Designing a helical minibinder against sunflower SAUR50

The site on the auxin-responsive protein SAUR50, from Helianthus annuus, asks a binder to cover greasy side chains while accommodating the charges among them. One part is a helix whose hydrophobic face is bordered by lysines. The other mixes nonpolar and acidic residues with loop backbone that can take hydrogen bonds.

Target sequence: MGLIRKSHKQTQALAIKKIIKKCSSFGKNNDDSGLPNDVPKGHFVVYVGERRNRYIVPISCLDHPTFQDLLQRSEEEFGFNHDMGIIIPCQEVDFLSFFSMIA

Starting binder, 83 residues with three helices: SNAGRIAYLHHLLDIIEELVDMAADANDQGDIKRAKRLARAIRRKLRRFLATWSRTIPSEKLGENFTEAARLIRQFIEDILNQ

Computed backbone of the complex, before any changes:
């Protein structure tokens, strides 16, 4: 059994986890259904194409260069002023084709 | 809707939490290139969080917590990218 030593970055990470958990406690007006409570840990939601088809994707997608390009195009095309979530600017069929290639 | 945007903000924070853990672990393992790559991903999510928040009306207490979260996350990003 040794001393427990935490790096500065791990201390910062713990502080971030604490404040994020605090946000969740105060933000649960409810389980308003349908939205975040169907999203597993380690995943996030994107909306694809003009119909805004909703997809739940794993965070590991962020490591793929093609997905990084799609996110960069999203920021360039839609900016930060759009009131929907992350919008992927491609047709749904192209998104599904891409996603099946990296699976 | 405002409730939908608040739910999305919580989801973005959940993503950021996972990325922060990965970045801290990479940094502790000496993998500084990966830590910086993850920090840039966190920065991208934080920008989206801030943009969505600007169109949202949270309760006063939730807004205070969002402010503190954003401050801590930004400091974490800067500390990794500037090392």
């Amino acid at each position: 059994m040794g001393l427990i030593r935490k790096s500065h970055k791990q201390t910062q990470a713990l502080a971030i986890k604490k404040i994020i958990k605090k946000c969740s406690s105060f933000g649960k007006n409810n389980d308003d259904s349908g939205l975040p409570n169907d999203v597993p840990k380690g995943h996030f939601v994107v909306y694809v194409g003009e119909r805004r088809n909703r997809y739940i994707v794993p965070i590991s997608c962020l490591d793929h260069p093609t997905f990084q390009d799609l996110l960069q195009r999203s920021e360039e095309e839609f900016g930060f002023n759009h009131d929907m979530g992350i919008i992927i600017p491609c047709q749904e069929v192209d998104f599904l084709s891409f996603f099946s290639m990296i699976a | 809707s405002n409730a939908g945007r608040i739910a999305y903000l919580h989801h973005l924070l959940d993503i950021i939490e996972e990325l922060v853990d990965m970045a801290a672990d990479a940094n502790d393992q000496g993998d500084i290139k990966r830590a910086k790559r993850l920090a840039r991903a966190i920065r991208r999510k934080l920008r989206r969080f801030l943009a969505t928040w600007s169109r949202t009306i949270p309760s006063e207490k939730l807004g205070e917590n969002f402010t503190e979260a954003a401050r801590l996350i930004r400091q974490f990003i800067e500390d990794i990218l500037n090392q």

All structures and binding effects here come from calculation, not experiment. Each step applies a few swaps to the parent, the best design so far. Target residues are always identified as such, and all others belong to the binder.

1. With p.His10Phe and p.His11Glu in helix 1, the predicted effect is neutral, and the starting design remains the parent. Phe10 keeps the histidine's contact with target Cys23 and extends to target Ser24 and Gly27. Position 11 leaves target Phe44 for target Ile59 and Leu62. The binder shifts, and Glu18 and Leu19 lose target Ile59, so gains and losses may cancel.

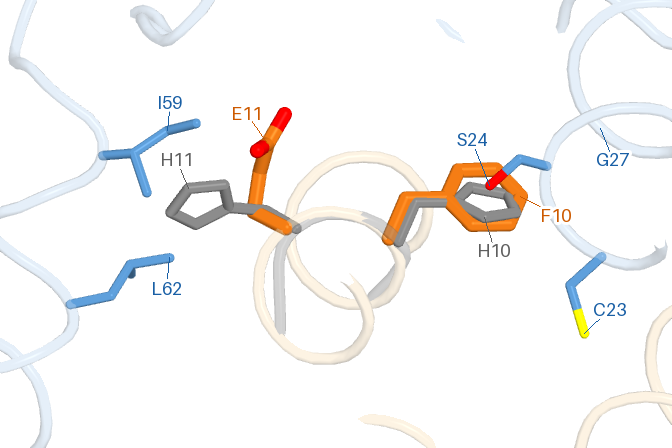
The p.His10Phe and p.His11Glu swaps, with the old binder overlaid on the new pose, old side chains gray, new ones orange, and target Cys23, Ser24, Gly27, Ile59 and Leu62 blue. Dashes in these pictures mark polar contacts in a single prediction; the description keeps to bonds found in a majority of the models.

2. The helix 2 swaps p.Arg48Glu and p.Arg55Leu make no appreciable predicted difference and are not kept. Arg48 only grazes target Leu71, Glu75 and Phe80, Arg55 has no stable partner, and neither replacement finds one. Although the binder moves, these arginines apparently contribute little in this parent.

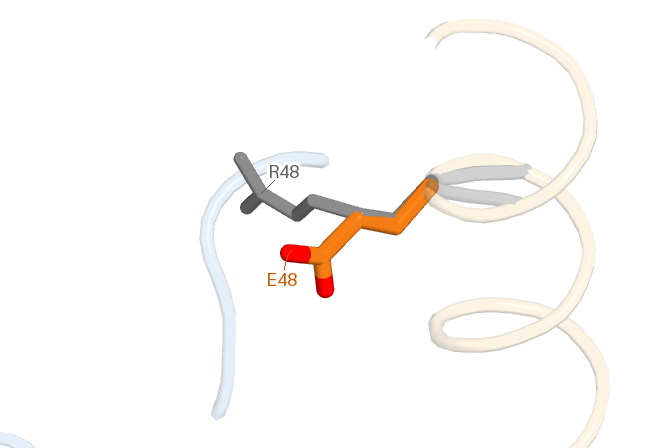
The p.Arg48Glu swap, with the old binder overlaid on the new pose and no target residue near enough to draw.

3. For p.Glu17Val in helix 1 and p.Glu68Leu in helix 3, the predicted effect is again neutral, and the parent stands. Val17 retains target Lys17 and adds target Ile20, while Leu68 lies against target Ile19 as the glutamate does. The binder repositions, and His10 and Leu13 lose target Cys23, perhaps offsetting the added nonpolar contact.

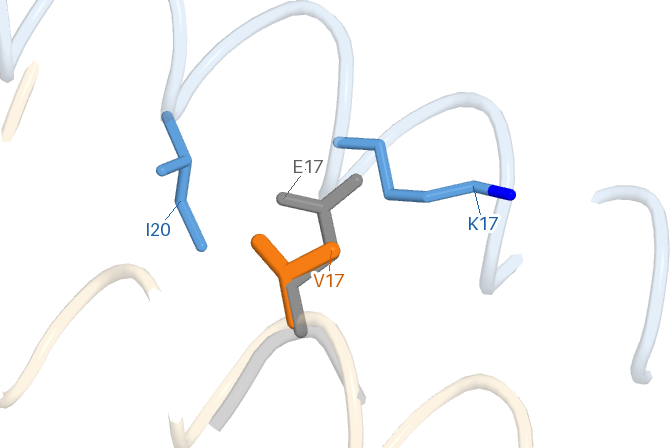
The p.Glu17Val swap beside target Lys17 and Ile20, with the old binder overlaid on the new pose.

4. Combining p.His10Gln, p.Asn65Leu and p.Phe76Thr has a negative predicted effect, so all are dropped. In the parent, His10 meets target Cys23, Asn65 meets target Ile19 and Lys22, and Phe76 spans target Lys9, Gln12 and Ile16. The variant cannot be placed reliably, so its contacts are unknown. Losing the broad phenyl ring is one plausible cost.

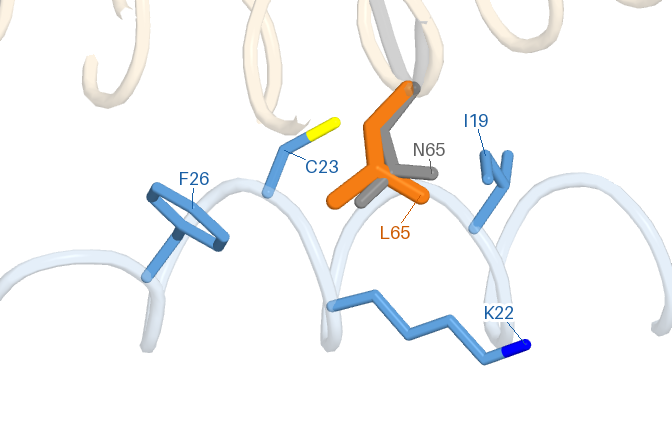
The p.Asn65Leu swap near target Ile19, Lys22, Cys23 and Phe26, with the old binder overlaid on the new pose.

5. With p.Glu17Tyr, p.Arg44Tyr and p.Asn65Gln, the predicted effect is strongly positive, and this design becomes the parent. Arg44 has no lasting contact, whereas Tyr44 settles against target Leu71, Phe80 and Ile86. Tyr17 reaches beyond target Lys17 to target Ile20 and Lys21, and position 65 trades target Ile19 for target Phe26. Arg34 also gains a salt bridge to target Asp63. Aromatic rings suit both hydrophobic clusters and the aliphatic stems of lysines, which may explain the gain, though no swap is tested alone.

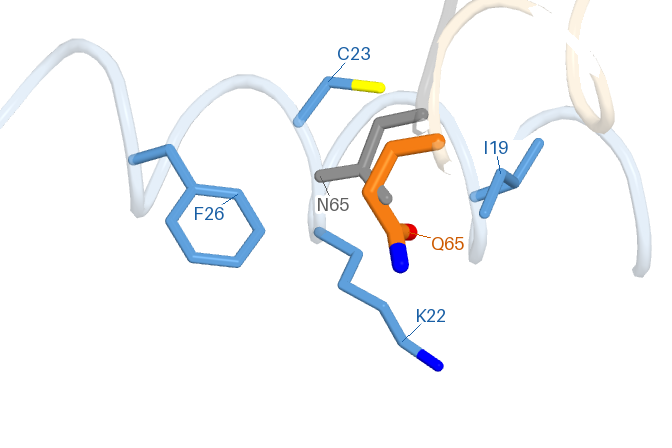
The p.Asn65Gln swap with target Ile19, Lys22, Cys23 and Phe26.

6. The pair p.Tyr44Arg and p.Arg47Lys has a strongly negative predicted effect and is discarded. Arg44 loses the tyrosine's hydrophobic cluster. In the displaced binder, Lys47 keeps neither the arginine's salt bridge to target Glu75 nor its contact with target Phe80. Tyr17 and Gln65 are still present, so they appear unable to sustain the gain when this part of helix 2 disengages.

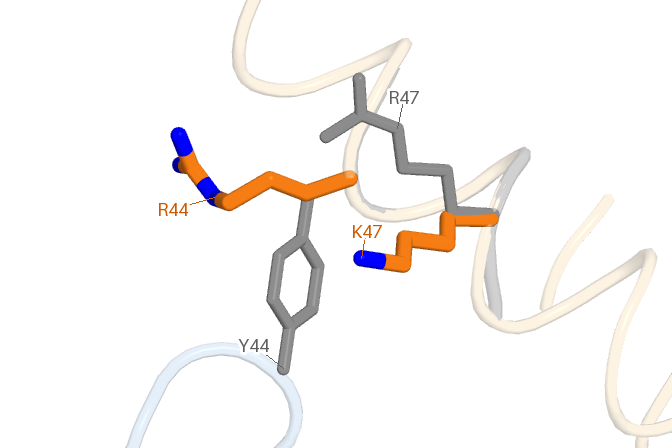
The p.Tyr44Arg and p.Arg47Lys swaps, with the old binder overlaid on the new pose and no target residue near enough to draw.

7. Introducing p.Asp21Trp, p.Arg47Met and p.Arg48Met gives a negative predicted effect, leaving the parent in place. Trp21 touches target Ala13 and Leu14 but gives up a salt bridge to target Lys17. Met47 keeps target Phe80 without the bridge to target Glu75. Met48 rests on target His82 and Gly85, whereas Arg48 hydrogen-bonds to target His82 and the backbone of target Gly79 and Met84. Nonpolar contact seems a poor substitute for these polar links.

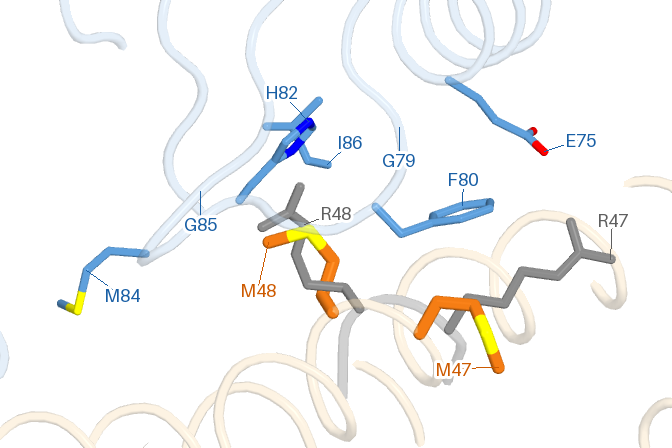
The p.Arg47Met and p.Arg48Met swaps among target Glu75, Gly79, Phe80, His82, Met84, Gly85 and Ile86.

8. For p.Tyr17Glu, p.Asp25Ser and p.Tyr44Arg, the predicted effect is strongly negative, and none is retained. Glu17 touches only target Lys17, and Ser25 loses the aspartate's hydrogen bond to target Gln10. The binder moves, with Arg44 lying against target Asp63 instead of the hydrophobic cluster. Both parts of the site lose contacts, so the cost may be shared.

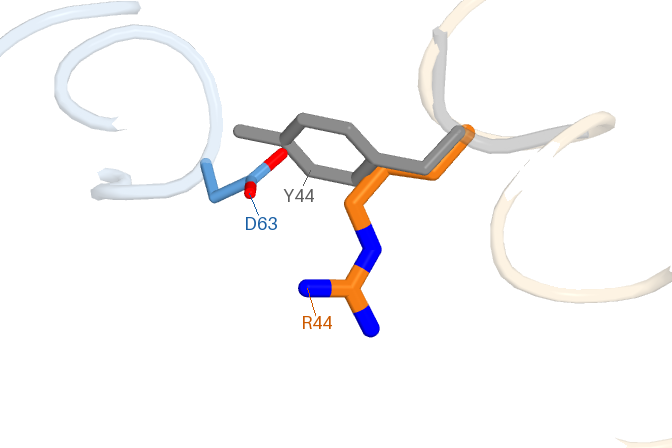
The p.Tyr44Arg swap beside target Asp63, with the old binder overlaid on the new pose.

9. The predicted effect of p.His10Leu with p.Arg40Ala is negative, and the parent is unchanged. Leu10 meets target Cys23 and Gly27 just as histidine does, and position 40 only brushes the target in either form. These local contacts do not explain the result. Farther away, His11 loses target Phe44 and Arg37 loses a hydrogen bond to the backbone of target Asp63, which may matter.

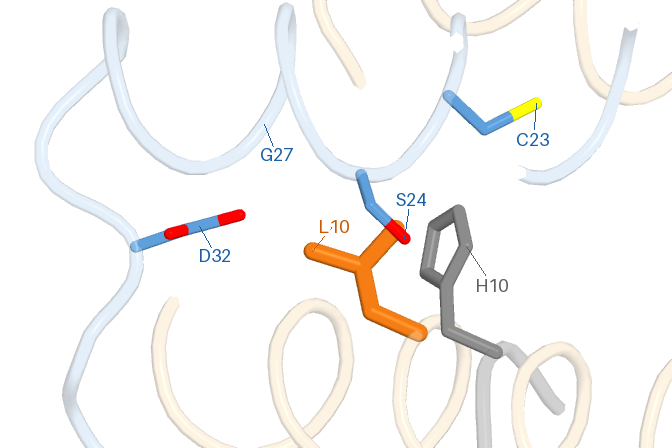
The p.His10Leu swap with target Cys23, Ser24, Gly27 and Asp32.

10. Together, p.Gly4Glu and p.Gln65Pro have a strongly positive predicted effect, giving a new parent. Position 4 has no persistent target partner before or after, and Pro65 keeps target Phe26 while letting go of target Lys22. Elsewhere, binder Ile16 gains target Ile20, and Val20 and Asp21 close against target Lys17. The swapped residues' contacts hardly account for the gain. One possibility is better helix formation, since glutamate favors a helix more than glycine does and proline often suits a helix's first turn.

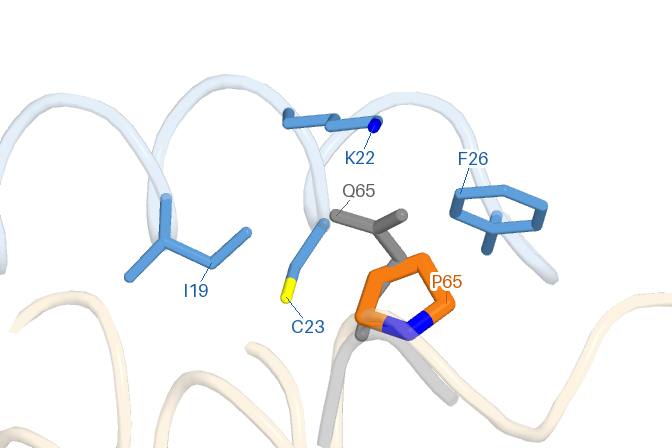
The p.Gln65Pro swap with target Ile19, Lys22, Cys23 and Phe26.

11. With p.Tyr17Glu, p.Tyr44Arg and p.Phe66Gln, the predicted effect is strongly negative, so the parent stays. Glu17 forms a salt bridge to target Lys21 but loses target Ile20. Arg44 meets target Gln72 in place of target Leu71, Phe80 and Ile86. Gln66, like the phenylalanine, touches target Cys23. The new charge pair apparently cannot repay the loss of so much aromatic surface.

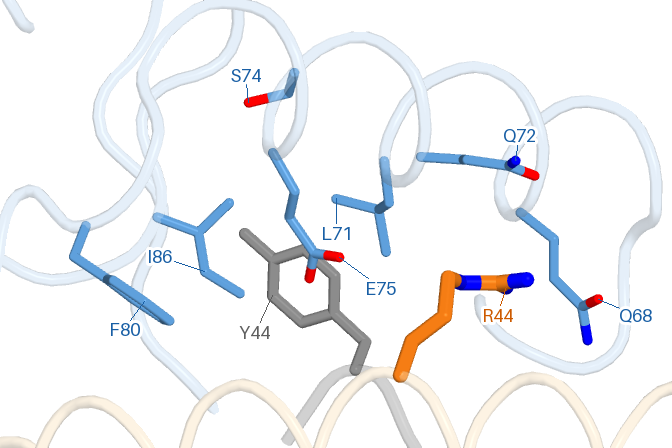
The p.Tyr44Arg swap among target Gln68, Leu71, Gln72, Ser74, Glu75, Phe80 and Ile86.

12. A large negative predicted effect follows from p.Tyr17Glu, p.Tyr44Arg and p.Arg48Tyr, which are set aside. Glu17 forms a salt bridge to target Lys17, and Arg44 forms one to target Glu75 while keeping target Leu71. Tyr48 covers target Phe80 and Ile86 and hydrogen-bonds to target Glu75, but the arginine's bonds to the loop backbone disappear. Matching charges and supplying a ring from another position do not seem to replace the parent's arrangement.

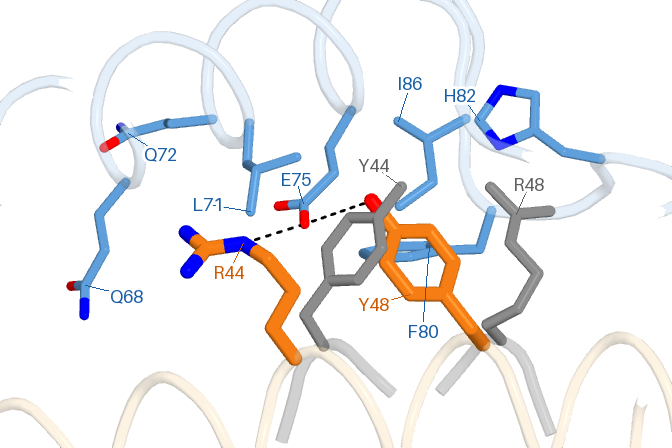
The p.Arg48Tyr and p.Tyr44Arg swaps with target residues including Leu71, Glu75, Phe80, His82 and Ile86.

13. Pairing p.Arg48Tyr with p.Phe76Arg gives a strongly negative predicted effect, and neither is kept. Tyr48 still hydrogen-bonds to the loop, at target His82 and Gly85, though no longer to the backbone of target Gly79 and Phe80. Arg76 loses the phenylalanine's contacts with target Gln12 and Ile16 and puts a positive charge beside target Lys9. Repulsion and lost packing are plausible causes, but cannot be separated from the change at 48.

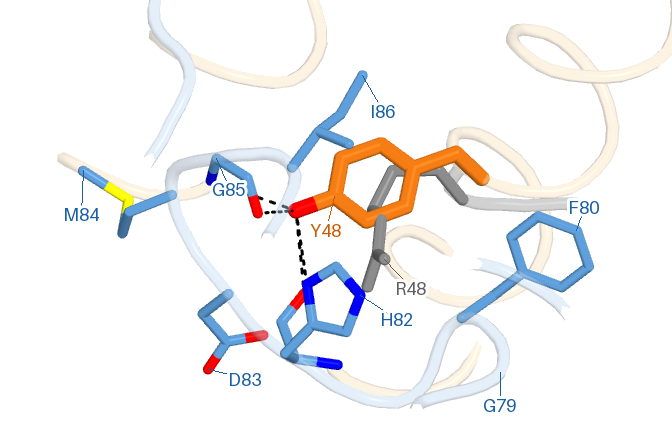
The p.Arg48Tyr swap beside target Gly79, Phe80, His82, Asp83, Met84, Gly85 and Ile86.

14. For p.Ala41Val and p.Arg47Lys in helix 2, the predicted effect is slightly positive, and both pass into the parent. Val41 keeps the alanine's contact with target Leu62 and also reaches target Gln68, to which Arg37 now hydrogen-bonds. A snugger fit may explain the small gain. Lys47 preserves the salt bridge to target Glu75 and the contact with target Phe80, suggesting that the setback in step 6 owes more to losing Tyr44.

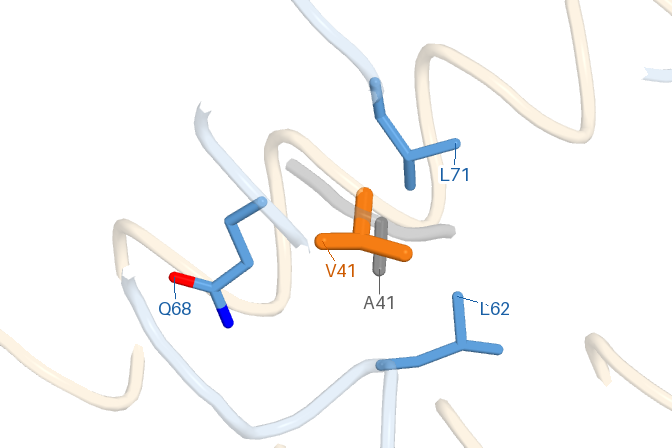
The p.Ala41Val swap with target Leu62, Gln68 and Leu71.

15. The swaps p.Ala3Tyr, p.Ile15Phe and p.Tyr44Leu have a strongly negative predicted effect and are dropped. Tyr3 finds target Lys28 as the binder shifts, but Phe15 loses the isoleucine's contact with target Ile59 and only skims target Phe44 and Ile86. Leu44 retains target Glu75 while losing target Leu71, Phe80 and Ile86. Hydrophobicity alone may be insufficient at 44, although the extra bulk at 15 could also be responsible.

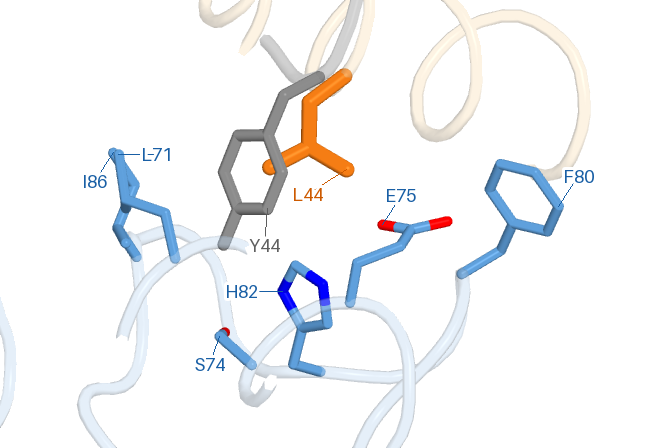
The p.Tyr44Leu swap among target Leu71, Ser74, Glu75, Phe80, His82 and Ile86.

16. With p.Arg48Tyr and p.Ile80Thr, the predicted effect is strongly negative, and the parent holds. Tyr48 bonds to the backbone of target Asp83 and Gly85 but leaves target Phe80. The smaller Thr80 scarcely reaches target Lys9, against which Ile80 rests. The binder moves and Arg5 loses its salt bridge to target Asp83, so the swaps may loosen both parts of the interface.

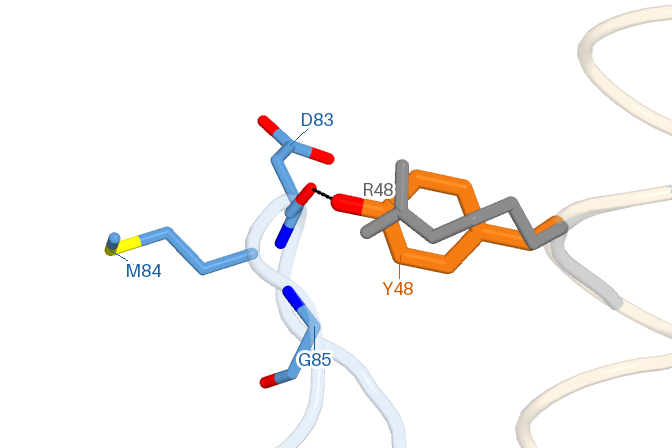
The p.Arg48Tyr swap near target Asp83, Met84 and Gly85, with the old binder overlaid on the new pose.

The best design comes from step 14 and carries p.Gly4Glu, p.Glu17Tyr, p.Ala41Val, p.Arg44Tyr, p.Arg47Lys and p.Asn65Pro. It is predicted to be far better than the start, and its interface is modelled with confidence.

Final sequence: SNAERIAYLHHLLDIIYELVDMAADANDQGDIKRAKRLARVIRYKLKRFLATWSRTIPSEKLGEPFTEAARLIRQFIEDILNQ

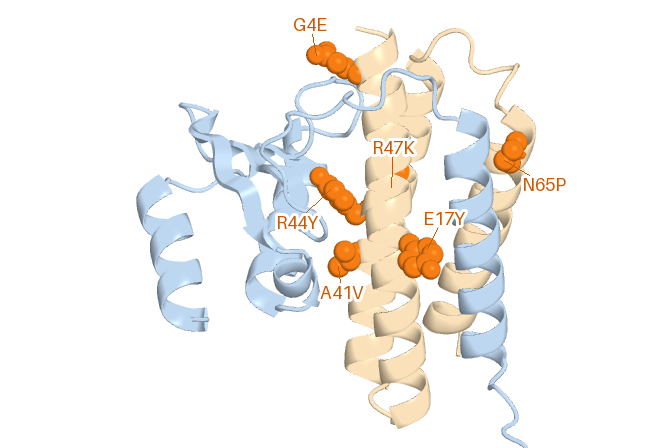
The whole final complex, with the target pale blue, the binder pale orange and side chains that differ from the start as orange spheres.

Along the target's lysine-rich helix, the predictions favor broad nonpolar coverage. Tyr17 lies across target Lys17, Ile20 and Lys21, and Phe76 covers target Lys9, Gln12 and Ile16, supported by Leu13, Val20, Phe66, Leu72, Ile73 and Ile80. Asp21, Asp25, Asp28 and Asp79 serve the polar rim. Glu4 and Pro65 are favored as a pair, possibly for their influence on the binder's own shape.

On the other part of the site, the predictions favor an aromatic residue at 44 against target Leu71, Phe80 and Ile86. Every design that removes Tyr44 fares far worse, though always with other swaps present. Around it, the preferred pattern is a compact hydrophobe at 41, lysine or arginine at 47 facing target Glu75, and arginine at 48 donating hydrogen bonds to the loop backbone.

The predictions disfavor combinations that trade the interface rings for charged or small residues, replace Arg48 once it engages the loop, or put a positive charge beside target Lys9. In these models, a new salt bridge does not make up for lost aromatic packing.